The target is a bacterial hemerythrin.

Target sequence: MYEKITPRSNPMPYFQWTGSLVIGIKTIDDQHKQLVEMLNNLNDTMEQSGQCPAPELVDRLKTYAAEHFHVEEGYMQAFAYPEFEAHKKEHEAFCDVVLSLGNSCADGSAHPAELLEFLKSWLTNHILDVDMKMGRFLEDHL

Starting binder sequence: NEEEEEEKEFLRDVLENVEFIYDAIREGKFDEDVKEKLELLEKLMTREPFIFYKIIIRNALRDFEEGEIEDVLEKLSEAIKVLKAMLKQ

Here is the predicted structure of the unmutated complex.
């Protein structure tokens, strides 16, 4: 179980949650909020240390994301979502890139910000495009 | 195909239990007995294809611990709809 993170002292979080990110499926929306909180925590630790986030924190995010993707894929399979395979490939590609960037960050071959910028950009685009299409489809079946 | 039928039988049992818990909470029984039933259900789901439901119930249990009654009901409703869809396949 992931522990609740202490509220930020900075009023402007690195990734700001907005209502435009809501897709309309409670379990998925809560998981998206949790991923945003985990990303902000990773960013906070990097800003405080000037170093890559601890590998354990990156691993927690990767594990949670995989669990979250499993939930999305389960919804898509249960209702025969036509774009399931393409959506699943995006989940697989995310996992591969996070592993590669995490390793490059830890060994010093990549700047700490590269991992965080990838995570923010990927999550934003995935929710607003691919997940939103899934949510509109599922809304007709849930 | 015998394995598929056994999985459907288990899912029917899960559906009945989730519906019972959902109804109990809607009737105002938001207590430790209901929480323990959810905990037992979550622990029984140890393998594919049941992990999806395990995760949803775990998320509902977190809401239960936080006193978020409507969030619990919404997630259980989601699980019920998925269970019914899977049992029709």
């Amino acid at each position: 179980m992931y522990e609740k993170i202490t509220p930020r002292s900075n009023p402007m979080p690195y990734f700001q949650w907005t209502g435009s990110l809501v897709i309309g499926i409670k379990t998925i929306d809560d998981q998206h909020k949790q991923l945003v909180e985990m990303l902000n925590n990773l960013n906070d630790t990097m800003e405080q240390s000037g170093q890559c986030p601890a590998p354990e924190l990156v691993d927690r995010l990767k594990t949670y994301a995989a669990e979250h993707f499993h939930v999305e894929e389960g919804y898509m399979q249960a209702f025969a979502y036509p774009e399931f395979e393409a959506h699943k490939k995006e989940h697989e590609a995310f996992c591969d890139v996070v592993l590669s960037l995490g390793n490059s960050c830890a060994d010093g071959s990549a700047h700490p910000a590269e991992l965080l910028e990838f995570l923010k950009s990927w999550l934003t685009n995935h929710i607003l495009d691919v997940d939103m299409k899934m949510g509109r489809f599922l809304e007709d079946h849930l | 195909n015998e394995e598929e039928e056994e999985e459907k039988e288990f899912l029917r049992d899960v559906l009945e239990n989730v519906e019972f818990i959902y109804d109990a909470i809607r009737e105002g029984k938001f207590d430790e007995d209901v929480k323990e039933k959810l905990e037992l259900l979550e622990k029984l789901m140890t393998r594919e294809p049941f992990i999806f439901y395990k995760i949803i119930i775990r998320n509902a249990l977190r809401d239960f611990e936080e006193g978020e009654i409507e969030d619990v009901l919404e997630k259980l409703s989601e699980a019920i709809k998925v269970l019914k869809a899977m049992l029709k396949q």

Every structure and every effect on binding described here comes from computation, not from experiment.

The first round makes N59Y in helix 3 of the binder, where the asparagine only grazes target Q31. The substitution is predicted to have a neutral influence on binding. The tyrosine lies against target Q31 and Y64 and hydrogen-bonds to Y64, yet these added contacts bring no evident gain. The starting design remains the parent.

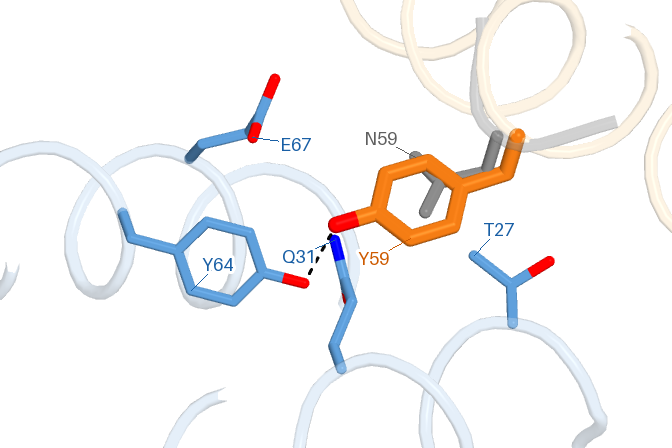
N59Y beside target T27, Q31, Y64 and E67, with the old side chain in gray, the new one in orange and target residues in blue. Here and below, any dashes link polar atoms that lie close in one sampled model; the text follows the consensus of the predictions, so the two can differ.

Round 2 pairs F52P with R58Q, both in helix 3. F52 rests on target V71, G74 and Y75, and R58 forms a salt bridge with target E67. Taken together, the substitutions appear to favor binding in the model. P52 sits against target H70 and G74, while Q58 makes no lasting contact. Binder N59 now reaches target T27, and binder E78 reaches target I25. A compact proline may let the helix settle closer, although neither substitution can be credited alone. Both enter the parent.

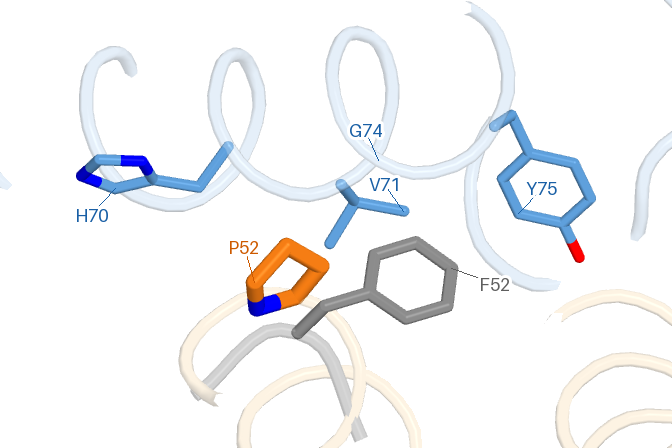
F52P with target H70, V71, G74 and Y75.

Round 3 combines I56V in helix 3 with K75N in helix 4. I56 touches target V71, while K75 lies along target K26 and T27 and forms a salt bridge with D30. With the pair introduced, predicted affinity falls sharply. V56 only brushes target T27 and Y75, and N75 loses hold of the target. Shortening both side chains probably costs hydrophobic packing and a charge pair at once. The parent is kept.

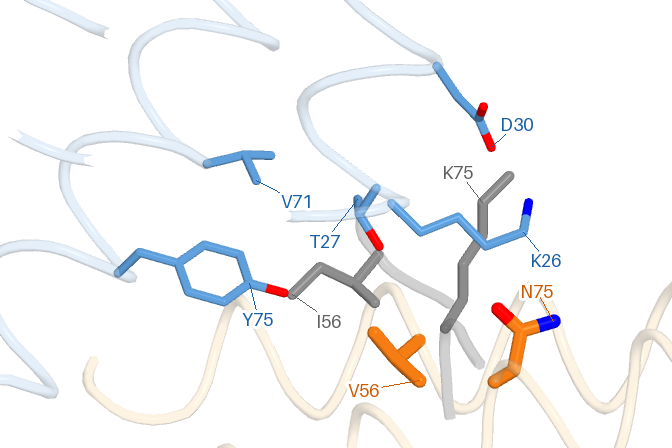
K75N and I56V with target K26, T27, D30, V71 and Y75.

Round 4 makes D71G and V82Y in helix 4. D71 forms a salt bridge with target K26 but also sits near the like-charged D30, and V82 touches target Y75. Relative to the parent, the pair seems to leave predicted complex formation unaffected. The binder shifts, G71 has no stable contact, and Y82 spreads over target Y75, F79 and L142. Gains and losses may cancel, and neither substitution is retained.

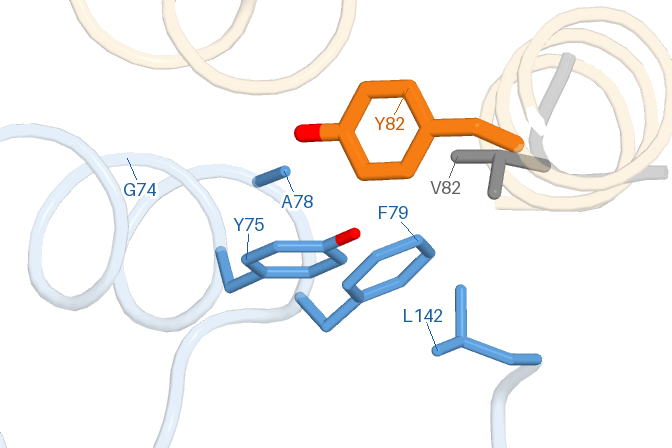
V82Y with target G74, Y75, A78, F79 and L142, the old binder overlaid on the new pose.

Round 5 tries P52G with I56F. In the parent, P52 meets target H70 and G74, and I56 meets target V71. These substitutions in the binding region are predicted to disfavor binding. G52 makes only glancing contacts, F56 lies on target T27, and binder E78 loses its packing against target I25 and K26. Glycine's flexibility or phenylalanine's bulk could be responsible. The parent stands.

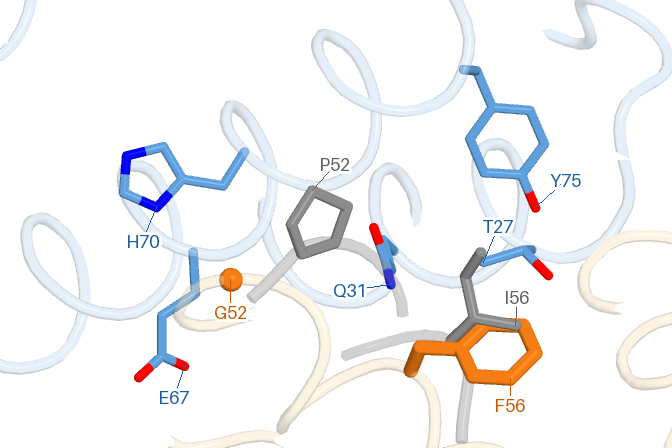
P52G and I56F with target T27, Q31, E67, H70 and Y75, the old binder overlaid on the new pose.

Round 6 makes N59F, replacing an asparagine that now touches target T27. Taken on its own, N59F appears to disfavor binding in the model. The ring contacts target D30, Q31 and Y64, while binder I56 moves from target V71 to Y75. This polar patch may accept a ring more readily when it carries a hydroxyl, as the tyrosine did in round 1, though on a different parent. N59 stays.

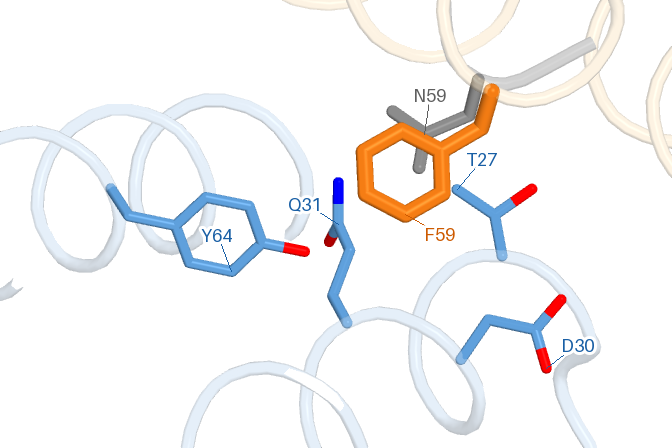
N59F with target T27, D30, Q31 and Y64.

Round 7 makes I55F in helix 3, where the isoleucine rests on target E67 and V71. With I55F introduced, the computed affinity rises. The phenylalanine keeps both contacts and adds target H70, while binder I56 and E78 gain packing on target Y75. The broad ring probably covers this stretch of target helix more fully than isoleucine can. I55F joins the parent.

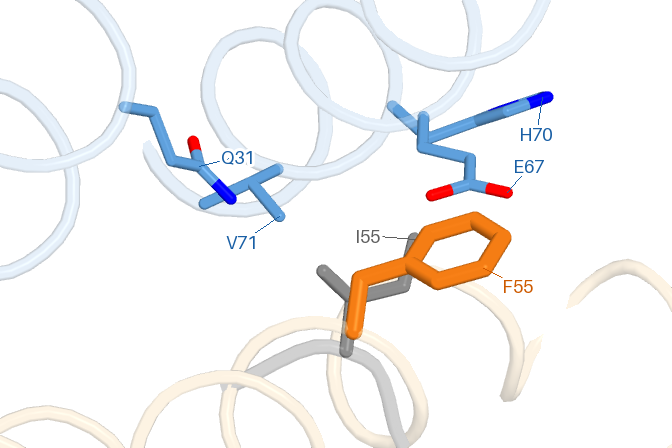
I55F with target Q31, E67, H70 and V71.

Round 8 tests I56F by itself, at a position now touching target V71 and Y75. Relative to the parent, it is predicted to strongly disfavor complex formation. F56 touches the same two residues, but binder E78 loses its hydrogen bond and packing with target Y75, and binder P52 leaves target H70. A rigid ring here seems to unseat its neighbors, which would also fit round 5. I56 is kept.

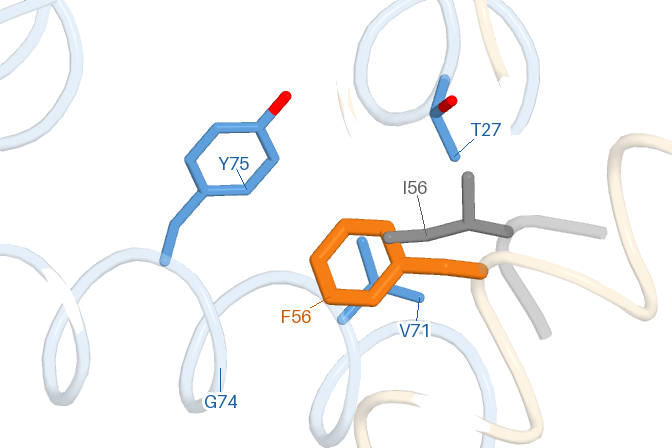
I56F with target T27, V71, G74 and Y75.

Round 9 makes R62K in helix 3, where the arginine hydrogen-bonds to target Q34. The substitution has a neutral predicted influence on binding. Lysine makes a hydrogen bond to the same residue, so either long, positive side chain appears to serve. The parent retains R62.

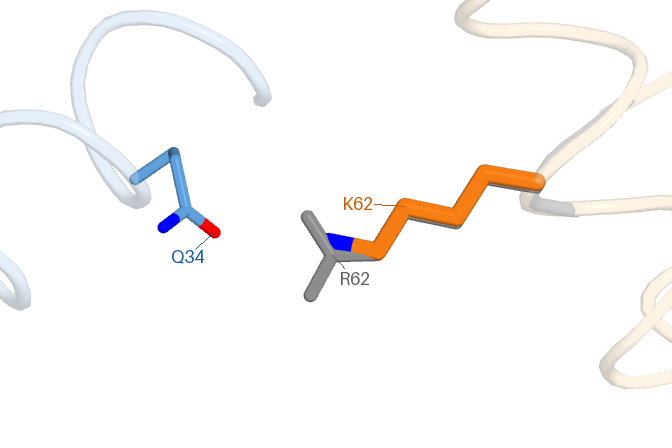
R62K with target Q34.

Round 10 combines F55N with K81M. F55 covers target E67, H70 and V71, while K81 in helix 4 leans on target L142 and hydrogen-bonds to its backbone. Together, the substitutions appear to disfavor binding severely in the model. No reliable bound arrangement emerges, so new contacts cannot be described. Losing the aromatic ring, the lysine's hydrogen bond or both could explain the result. The parent is unchanged.

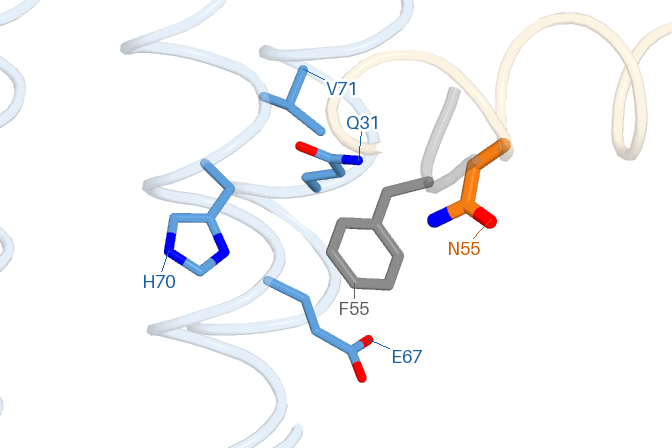
F55N with target Q31, E67, H70 and V71.

Round 11 makes F55D alone, again replacing the ring that covers target E67, H70 and V71. With F55D introduced, predicted affinity falls steeply. The binder changes position, D55 ends up against target T27, and binder I51 and I56 lose their packing. A short, negative side chain is probably a poor match for the nonpolar V71 and acidic E67 of the target. F55 stays.

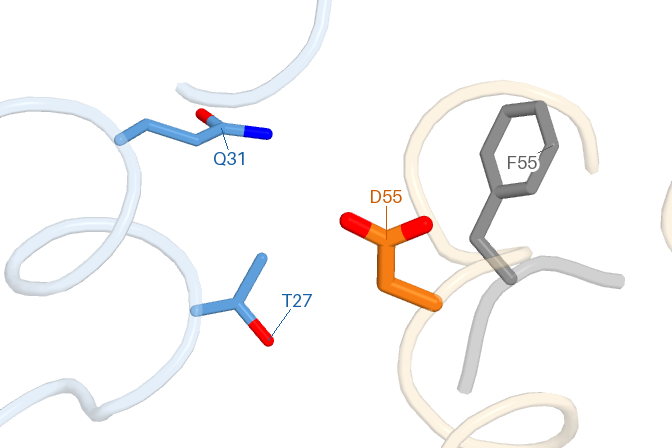
F55D with target T27 and Q31, the old binder overlaid on the new pose.

Round 12 makes I51H in helix 3, where the isoleucine lies against target H70. Relative to the parent, I51H seems to strongly disfavor complex formation in the model. H51 finds no stable contact, and binder K75 loses its packing on target D30. The target's histidine ring likely suits an aliphatic partner better than a second polar ring. I51 is retained.

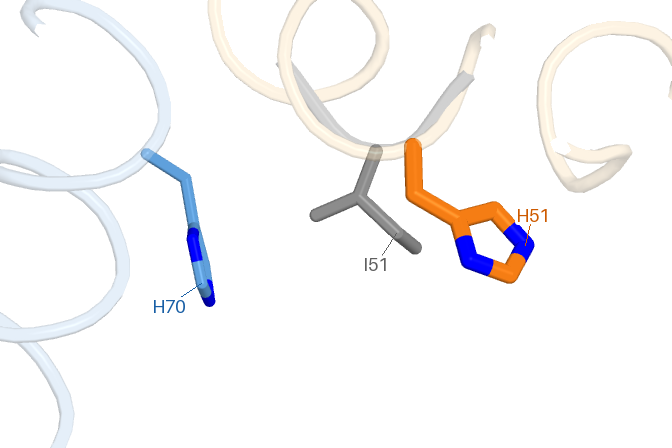
I51H with target H70.

Round 13 pairs E74D in helix 4 with Q89T at the binder's C-terminus. E74 touches target K26, and Q89 hydrogen-bonds to the backbone of target Q77 and A78. The pair is predicted to disfavor binding. D74 still touches target K26, but T89 makes no lasting contact. Threonine may be too short to reach that backbone, although the two effects are not separated. Neither substitution is kept.

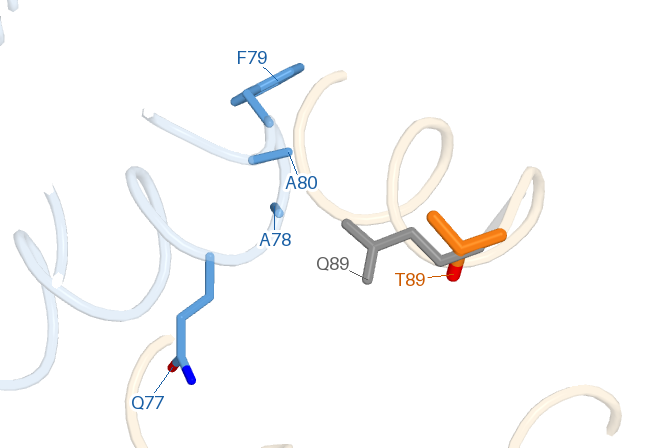
Q89T with target Q77, A78, F79 and A80.

Round 14 combines N59S with V82A. N59 now only skims target Q31 and Y64, and V82 rests on target Y75. Taken together, the substitutions appear to favor binding in the model. S59 just brushes target T27, while A82 contacts both target Y75 and F79. Binder E78 trades its packing on target Y75 for I25 and K26. Smaller side chains may allow a closer approach, though the share of each is unknown. Both pass into the parent.

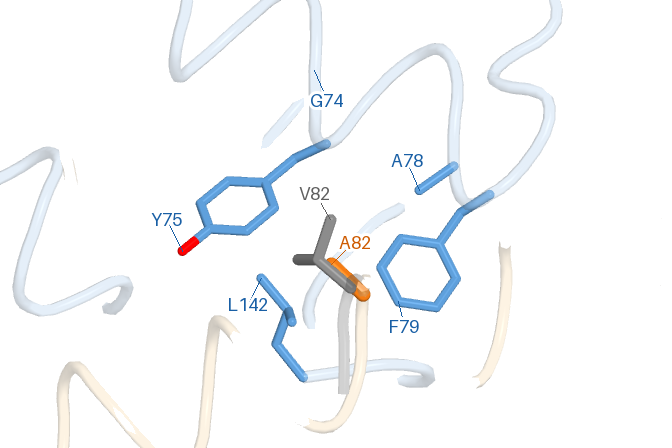
V82A with target G74, Y75, A78, F79 and L142.

Round 15 makes E36R in helix 2 and M86Q in helix 4. E36 has no regular contact with the target, and M86 lies on target A78. With both introduced, predicted affinity holds steady. R36 also stays clear of the target, and Q86 only grazes A78, suggesting that the methionine's contact contributes little. The parent carries on without them.

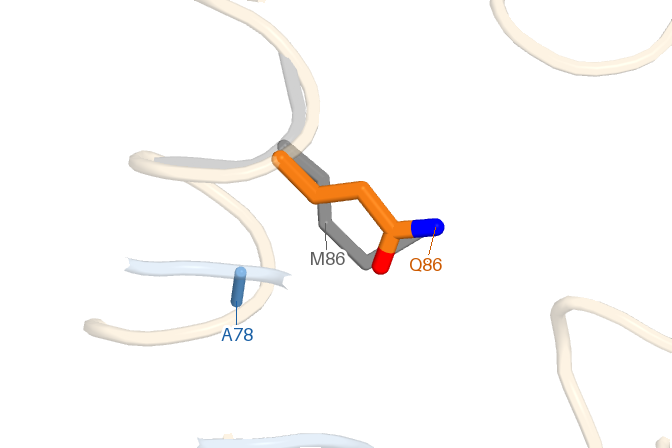
M86Q with target A78.

Round 16 makes A82I, replacing the alanine that meets target Y75 and F79. Relative to the parent, A82I is expected to strongly disfavor complex formation. I82 touches only target Y75, and binder K81 loses its hydrogen bond to target L142. A branched side chain may prop helix 4 away from the target. Size alone is an unlikely explanation, since tyrosine was tolerated in round 4, albeit with D71G and a shifted pose. A82 stays.

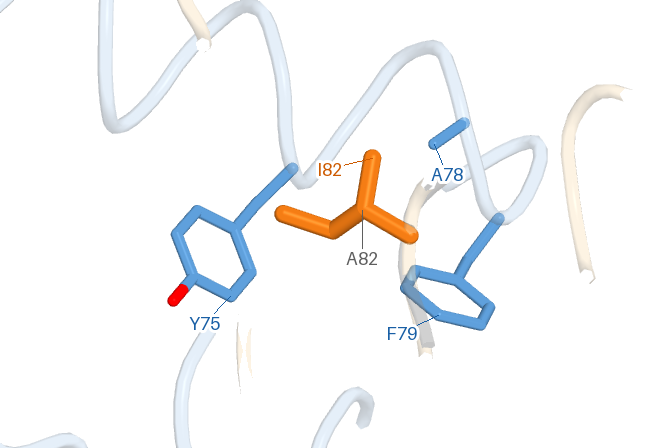
A82I with target Y75, A78 and F79.

Round 17 pairs I56M with E78D. I56 contacts target V71 and Y75, while E78 in helix 4 lies against target I25 and K26 and hydrogen-bonds to the K26 and T27 backbone and the T27 side chain. The pair is predicted to have a neutral influence on binding. M56 keeps both contacts, perhaps because methionine can bend to fit, and D78 rests on target Y75. The contacts do not explain why losing the glutamate's hydrogen bonds costs so little. The parent is kept.

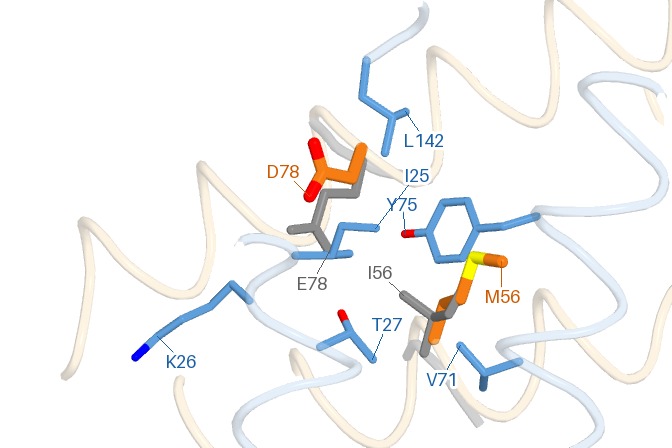
E78D and I56M with target I25, K26, T27, V71, Y75 and L142.

The best design overall is the one from round 14, carrying F52P, I55F, N59S, R58Q and V82A. It is predicted to bind far better than the starting design, and its interface is modelled with confidence.

Final binder sequence: NEEEEEEKEFLRDVLENVEFIYDAIREGKFDEDVKEKLELLEKLMTREPFIPYKFIIQSALRDFEEGEIEDVLEKLSEAIKALKAMLKQ

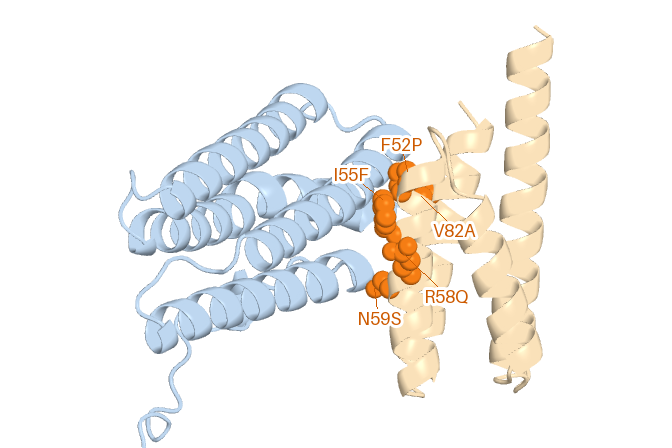
The whole final complex, with the target in pale blue, the binder in pale orange and side chains that differ from the start as orange spheres.

Against this target, the predictions favor a nonpolar face on binder helix 3, laid across target E67, H70, V71, G74 and Y75. It has isoleucine at 51, a compact proline at 52, phenylalanine at 55 and an aliphatic residue at 56, either isoleucine or possibly methionine. On helix 4, they favor alanine at 82 against target Y75 and F79, a choice that succeeded alongside serine at 59.

Around this core, the favored design keeps K75 paired with target D30, and K81 and Q89 reaching the target's backbone, although each was only replaced together with another residue. Binder E78 hydrogen-bonds to target K26 and T27 but may be replaceable, and positions 62 and 86 appear tolerant. The predictions argue against histidine at 51, short polar or acidic residues at 55, phenylalanine at 56 or 59, and isoleucine at 82.